The starting design is a nanobody for which modelling finds no settled position on its target, a PAS domain-containing protein from Alphaproteobacteria. Every structure and binding effect described here is computed, and none has been measured.

Target sequence: MSLKRSFRAELELSQSVIDSLPEAVAVFSPAGRLVVSNNAYAALWGSDPSTMLGEMFLSEASRDWQDQCTPSPVWDDLRDFATRRHDRAEWTVDLTLLDGRGLRCRVTPLAGGATLCAFSVQGAALPADDAAQAVRAH

Starting nanobody: QVQLVESGGGLVQAGGSLRLSCVVSGSIFDVFLMGWYRQAPGKQRELVAAILGDVLTSYVDSVKGRFTISKDNAKKTVYLQMNSLKPEDTADYFCNLLIFGDGFGAVWGQGTQVTVSS

This is the structural model for those sequences.
């Protein structure tokens, strides 16, 4: 299985570069399967897909995200977008985490029907859980 | 099957510029990561630049500010613009695609040589 091992080694080398991105990144295949995530993703959502049993799908991941945000209609829109084959254009939405931080979500269609989700934290949590934000100071 | 053809390499003086192209042919692909790698004689192949989606890019520190990765989806082409070239940039440059499908696949081109003279 040298091709699979070579691909895995190549992905691991590229992972360190992707982990340098400040955005929390998740990429889903056209079938909705999570195929890429980075360290910022795990830090934001509190789970690391590489340690999960089985495959993670966008429907499951987005429910975990939804449970950590104030109510929004965006989650149904995201799940619909991920299964759409045509007329897919990039969009953004601003969300609020339950800890009060602002969160910008960018959803980008990729060639072949894959979906890129990128999350950027927009502010400090109120009442400023300074322990959670102190990582930035280091 | 998917095939990659790199072009644009050559001999250039230090401080000069080259633009590498990687043309993707074959069936439509589910690509999440496109990248350029290089390999100098006696060294391991290293990632130079990668692009995820249309906008998320990453670069090895030694080329930041000098190299730019981009793509043209209509032409199925990935570019590496190399400015302010240095002798240490001399290497074979390879285009790489990571493709979804049943499992994962990596597709490599044959490479294009870049030689930077001092």
């Amino acid at each position: 299985m040298s091709l699979k091992r070579s691909f895995r080694a190549e992905l691991e080398l590229s992972q360190s570069v992707i982990d340098s991105l400040p955005e929390a990144v998740a990429v889903f295949s056209p079938a909705g399967r999570l195929v890429v995530s980075n360290n910022a993703y795990a830090a934001l959502w509190g789970s690391d897909p590489s340690t999960m049993l089985g495959e993670m799908f966008l429907s499951e991941a987005s429910r975990d995200w939804q449970d950590q945000c104030t109510p929004s209609p965006v989650w149904d829109d995201l799940r619909d977008f991920a299964t759409r084959r045509h007329d897919r254009a990039e969009w953004t939405v601003d969300l609020t985490l339950l800890d009060g931080r602002g969160l910008r979500c960018r959803v980008t269609p990729l060639a072949g029907g894959a979906t890129l989700c990128a999350f950027s934290v927009q502010g400090a949590a109120l009442p400023a859980d300074d322990a959670a934000q102190a990582v930035r100071a280091h | 099957q998917v095939q990659l053809v790199e072009s644009g390499g050559g001999l250039v003086q230090a401080g000069g510029s080259l633009r590498l192209s990687c043309v993707v042919s074959g069936s439509i692909f589910d690509v999440f990561l496109m990248g350029w790698y290089r390999q100098a004689p006696g060294k391991q192949r290293e990632l130079v630049a990668a692009i995820l989606g249309d906008v998320l890019t990453s670069y090895v520190d030694s080329v930041k500010g000098r190299f730019t990765i981009s793509k043209d989806n209509a032409k199925k082409t990935v570019y590496l613009q190399m400015n302010s070239l240095k002798p240490e940039d001399t290497a074979d440059y390879f285009c790489n695609l990571l493709i979804f499908g049943d499992g994962f696949g990596a597709v490599w081109g044959q490479g294009t040589q870049v030689t930077v003279s001092s």

Residues are numbered sequentially along each chain, without an antibody numbering scheme. Each variant is made from the template, the best design so far, and compared with it.

## Position 105

What does G105N do to a CDR3 glycine with no reliable target contacts? Predicted affinity is about the same. The polar side chain leaves the pose uncertain, and the template stands.

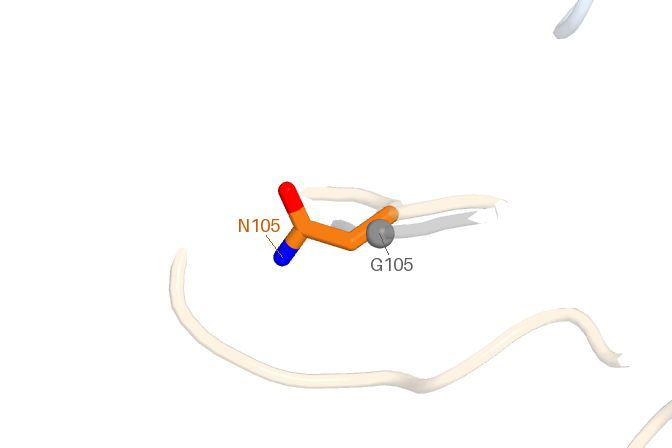
G105N, with the old binder overlaid on the new pose and the old residue gray, the new orange, and no target residue (otherwise blue) near enough to draw. Only one of the repeated predictions is pictured each time, with dashes for its possible hydrogen bonds; the description keeps to bonds found in a majority of the models.

## Position 33

Does shortening CDR1's Leu33, also without a known partner, by L33V matter? There is no clear predicted change. The nanobody still has no dependable placement, and leucine stays.

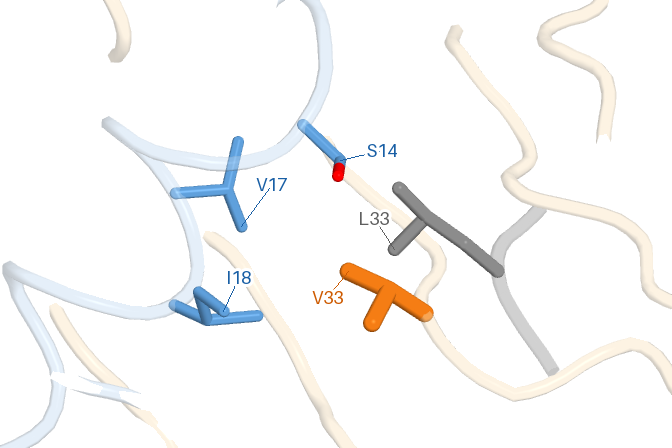
L33V beside target Ser14, Val17 and Ile18.

## Position 32

How about F32M, which trades an unplaced CDR1 ring for a flexible chain? It is computed to be roughly neutral and is not kept. With the pose still unresolved, we learn little about this site.

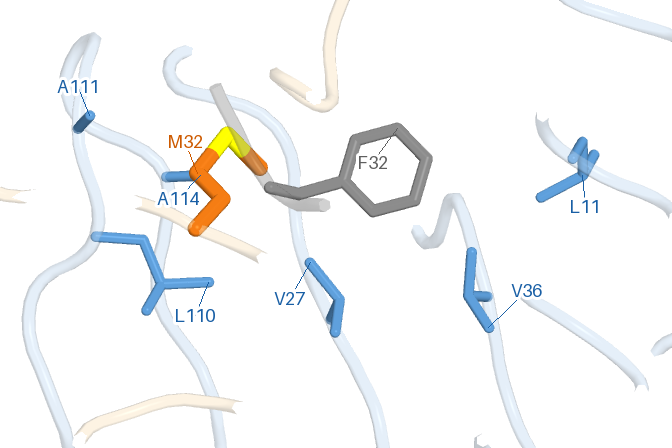
F32M among target Leu11, Val27, Val36, Leu110, Ala111 and Ala114.

## Position 54

Asp54 in CDR2 has no established contacts either, so what follows from D54S? Predicted affinity is higher, and this variant becomes the template. A pose emerges in which Ser54 hydrogen-bonds to target Glu90. Aspartate would probably repel that carboxylate, whereas serine can donate a hydrogen bond to it.

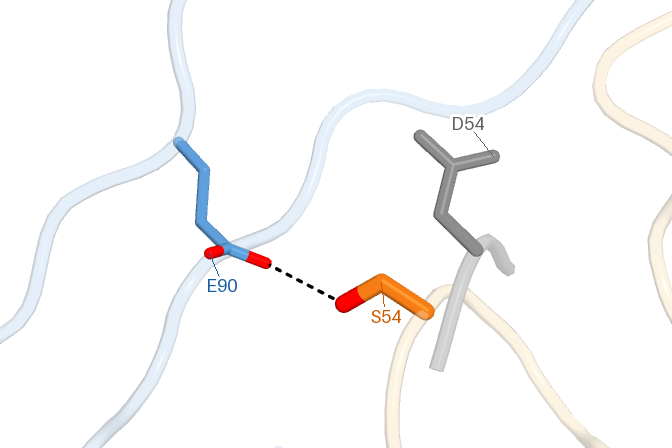
D54S beside target Glu90.

## Position 52

Leu52 in CDR2 rests against target Val25 and Leu116. What happens when L52V shortens it? The result is a large predicted gain, which we carry forward.

Val52 lies against target Ile18 and Leu21 instead. The binder's Phe32, Leu33 and Phe100 also gain contacts, with target Ile18, Val17 and Phe7 respectively. The smaller side chain may let neighboring loops settle onto the target's hydrophobic helix face.

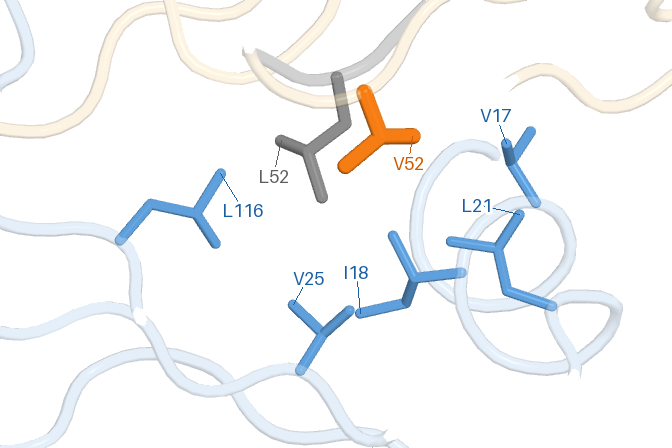
L52V among target Val17, Ile18, Leu21, Val25 and Leu116.

## Positions 55 and 104

Val55 in CDR2 leans on target Arg106, while Phe104 in CDR3 only grazes target Phe7. What do V55S and F104L do together? The pair is computed to be unfavorable, so the template stays.

Ser55 hardly reaches Arg106, and Leu104 merely brushes target Lys4. Losing valine's packing against the arginine is a plausible cost, but this variant cannot separate the two mutations.

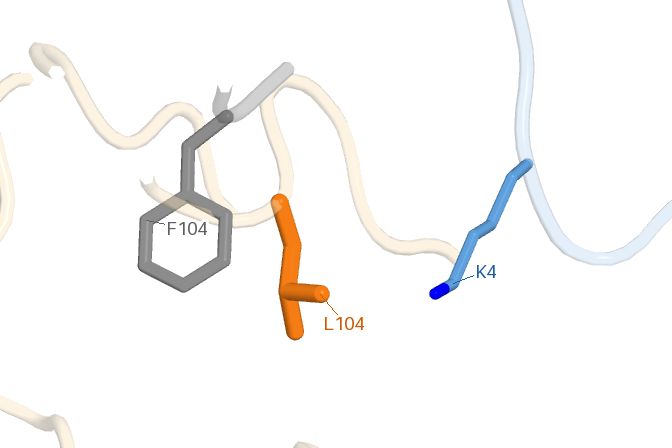
F104L near target Lys4, with the old binder overlaid on the new pose.

## Position 29

Phe29 in CDR1 makes no consistent target contact. Does F29L make a difference? It brings a predicted loss and is dropped.

Leu29 forms a main-chain hydrogen bond with target Gly112, and the binder's Asp30 exchanges its backbone bond to target Ala111 for a bond to the Gly112 backbone. These contacts do not explain the loss; perhaps the ring supports CDR1 from within.

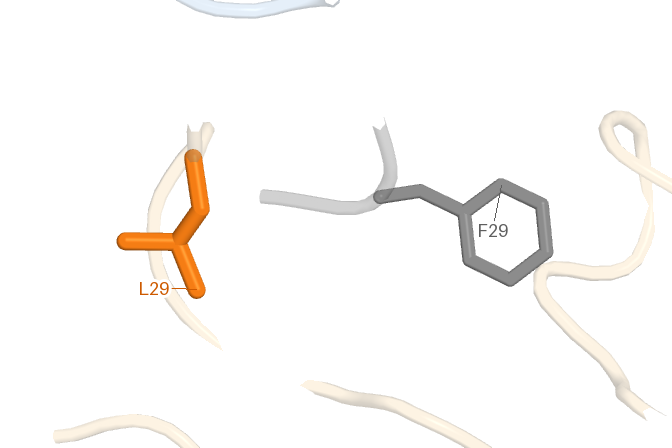
F29L, with the old binder overlaid on the new pose and no target residue close enough to show.

## Positions 32 and 104

Phe32 touches target Ile18, Val27, Val36 and Leu110, and Phe104 still skims target Phe7. What if F32I and F104L replace both rings? Predicted affinity is much higher, and both mutations enter the template.

Ile32 packs against target Val27, and Leu104 against target Val36. The binder's Asp30 gives up its backbone bond to target Ala111, but nestles against Gly112 and hydrogen-bonds to the backbones of Gly112 and Gly113. Its Phe100 leaves target Phe7 and Val27.

Smaller aliphatic side chains may let both loops seat better. Neither mutation earns the credit alone, especially as F104L also appeared in the pair with a predicted loss.

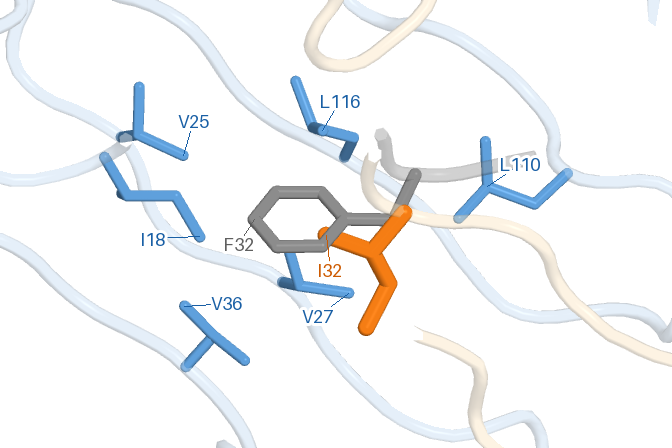
F32I among target Ile18, Val25, Val27, Val36, Leu110 and Leu116.

## Position 98

Leu98 in CDR3 sits against target Ser14. How does its isomer fare in L98I? Predicted affinity is lower, and we keep leucine.

Ile98 touches target Leu11 as well as Ser14, but the binder's framework Tyr37 loses its hydrogen bond to the backbone of target Leu13. Branching nearer the backbone may nudge the helix out of position, at a cost the added packing does not repay.

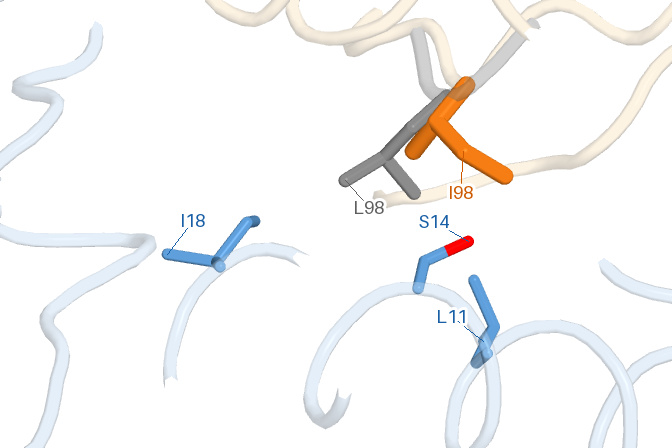
L98I beside target Leu11, Ser14 and Ile18.

## Positions 98 and 105

With Leu98 on target Ser14 and Gly105 just reaching target Leu11, what comes of L98P with G105L? This pair is computed to be strongly unfavorable and is discarded.

The pose shifts. Pro98 only skims target Ser14 and Ala111, and Leu105 grazes target Glu10. CDR2 gains contacts with target Leu116, Glu90 and Arg106, but the binder's Asp30 loses its hold on target Leu110 and Gly112. Proline's rigidity or the loss of glycine's flexibility could distort CDR3; we cannot tell which matters more.

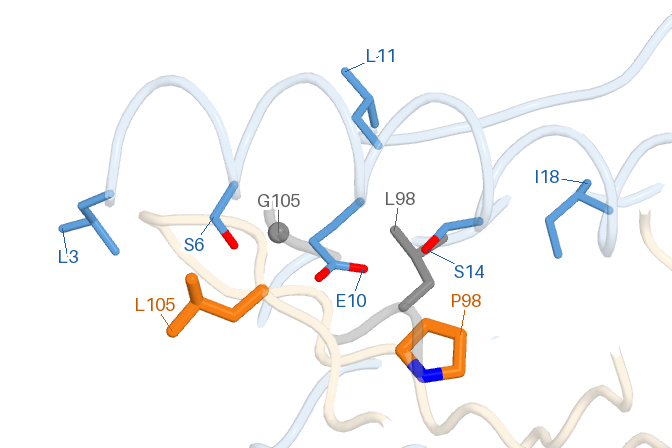
L98P and G105L near target Leu3, Ser6, Glu10, Leu11, Ser14 and Ile18.

## Position 33 again

Leu33 now lies across target Ser14, Val17 and Ile18. What does a ring do here, in L33F? We see a predicted loss, so the template is unchanged.

Phe33 touches the same residues, while the binder's Val52 loses contact with Ile18. The extra bulk probably holds its neighbor away from the helix.

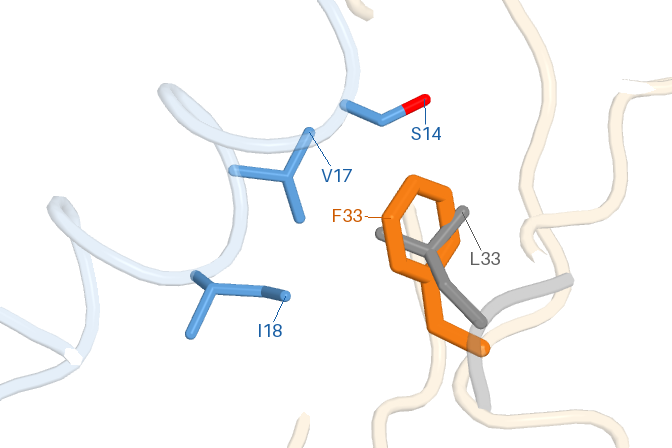
L33F against target Ser14, Val17 and Ile18.

## Position 53

Gly53 in CDR2 makes only faint contact with target Leu116. What does G53W change? Predicted affinity is far lower, and glycine stays. No reliable pose remains, suggesting that tryptophan cannot fit or that the loop needs glycine's backbone freedom.

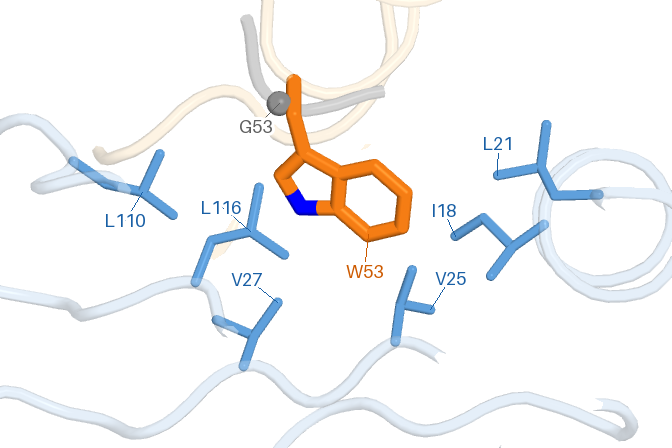
G53W among target Ile18, Leu21, Val25, Val27, Leu110 and Leu116.

## Position 28

Ile28 in CDR1 touches target Ala111. Does the polar substitution I28T matter? Predicted affinity is essentially unchanged, and the template is retained. Thr28 keeps the contact, which apparently needs little hydrophobic bulk.

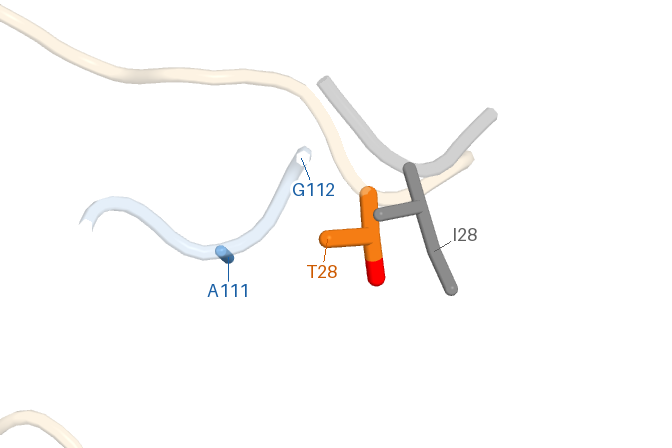
I28T beside target Ala111 and Gly112.

## Position 100

Phe100 covers target Ser29, Pro30 and Val35. What is the effect of F100L? It is computed to be about neutral and is not adopted. Leu100 keeps Ser29 and Val35 but not Pro30, so the ring's reach to the proline seems to add little.

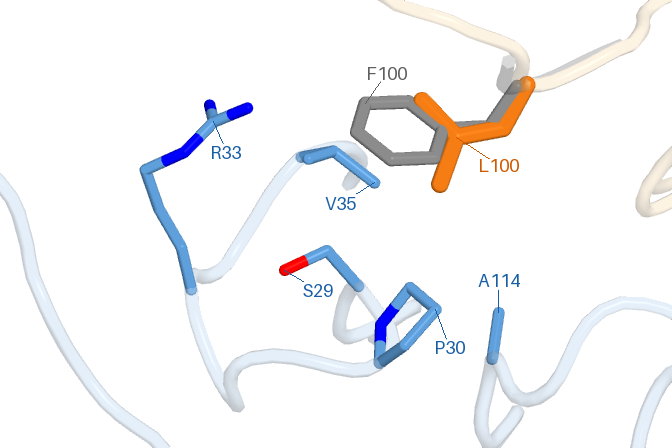
F100L near target Ser29, Pro30, Arg33, Val35 and Ala114.

## Position 28 again

What about I28V, which trims the side chain resting on target Ala111? There is neither a clear predicted gain nor a loss, so isoleucine remains. Val28 holds the same contact, as threonine did, suggesting a tolerant position.

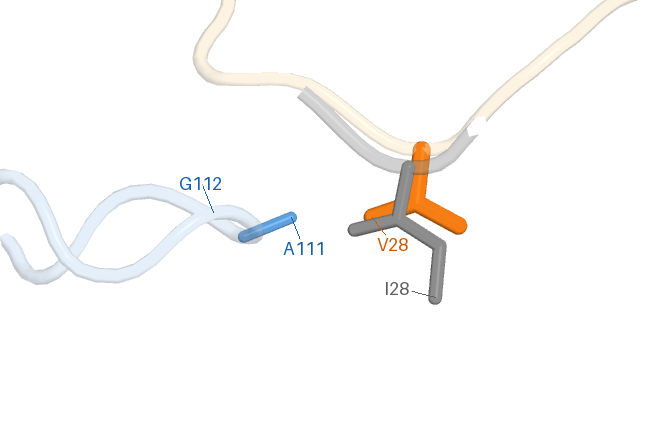
I28V beside target Ala111 and Gly112.

## Position 100 again

And how does F100I compare with the ring lying over target Ser29, Pro30 and Val35? Predicted affinity stays about level, and the template stands.

Ile100 retains only Val35, and the binder's Val52 loses target Ile18. That same contact vanished with L33F, so its absence alone may not explain the predicted loss there.

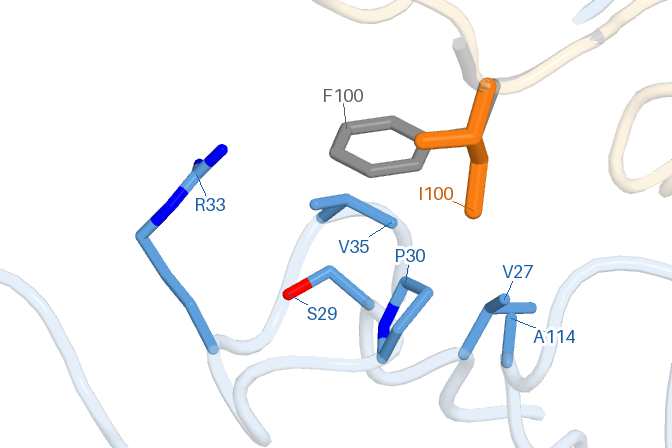
F100I near target Val27, Ser29, Pro30, Arg33, Val35 and Ala114.

## The best design

Which design comes out on top? It carries F32I, L52V, D54S and F104L, with a confidently modelled interface and a far higher predicted affinity than the start.

Final sequence: QVQLVESGGGLVQAGGSLRLSCVVSGSIFDVILMGWYRQAPGKQRELVAAIVGSVLTSYVDSVKGRFTISKDNAKKTVYLQMNSLKPEDTADYFCNLLIFGDGLGAVWGQGTQVTVSS

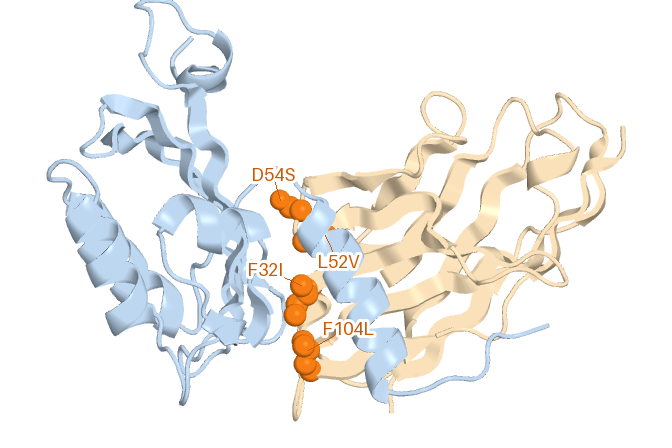
The final complex, with the target pale blue, the binder pale orange and the side chains that differ from the start as orange spheres.

## What the target wants

The predictions favor moderately sized aliphatic side chains on the target's hydrophobic surface. Against the helix and the adjoining Leu21, the binder uses Leu33, Val52 and Leu98. Against the strands, Ile32 and Leu104 meet target Val27 and Val36, though they are supported only as a pair. Val55 rests on target Arg106.

Polar contacts surround this packing. The predictions prefer serine to aspartate at binder position 54, opposite target Glu90, and the binder's Asp30 bonds to the backbone of target Gly112, Gly113 and Ala114. The binder's Tyr37, Ser58 and Trp108 bond to the target's Leu13 backbone, Ser20 and Glu10 respectively. Apart from position 54, these polar sites were never varied.

Binder positions 28 and 100 tolerate the smaller residues tried. The predictions argue against aromatic bulk at 33 or 53, leucine at 29 or 52, isoleucine at 98, and the combinations L98P with G105L and V55S with F104L. Overall, they favor a close fit over added bulk.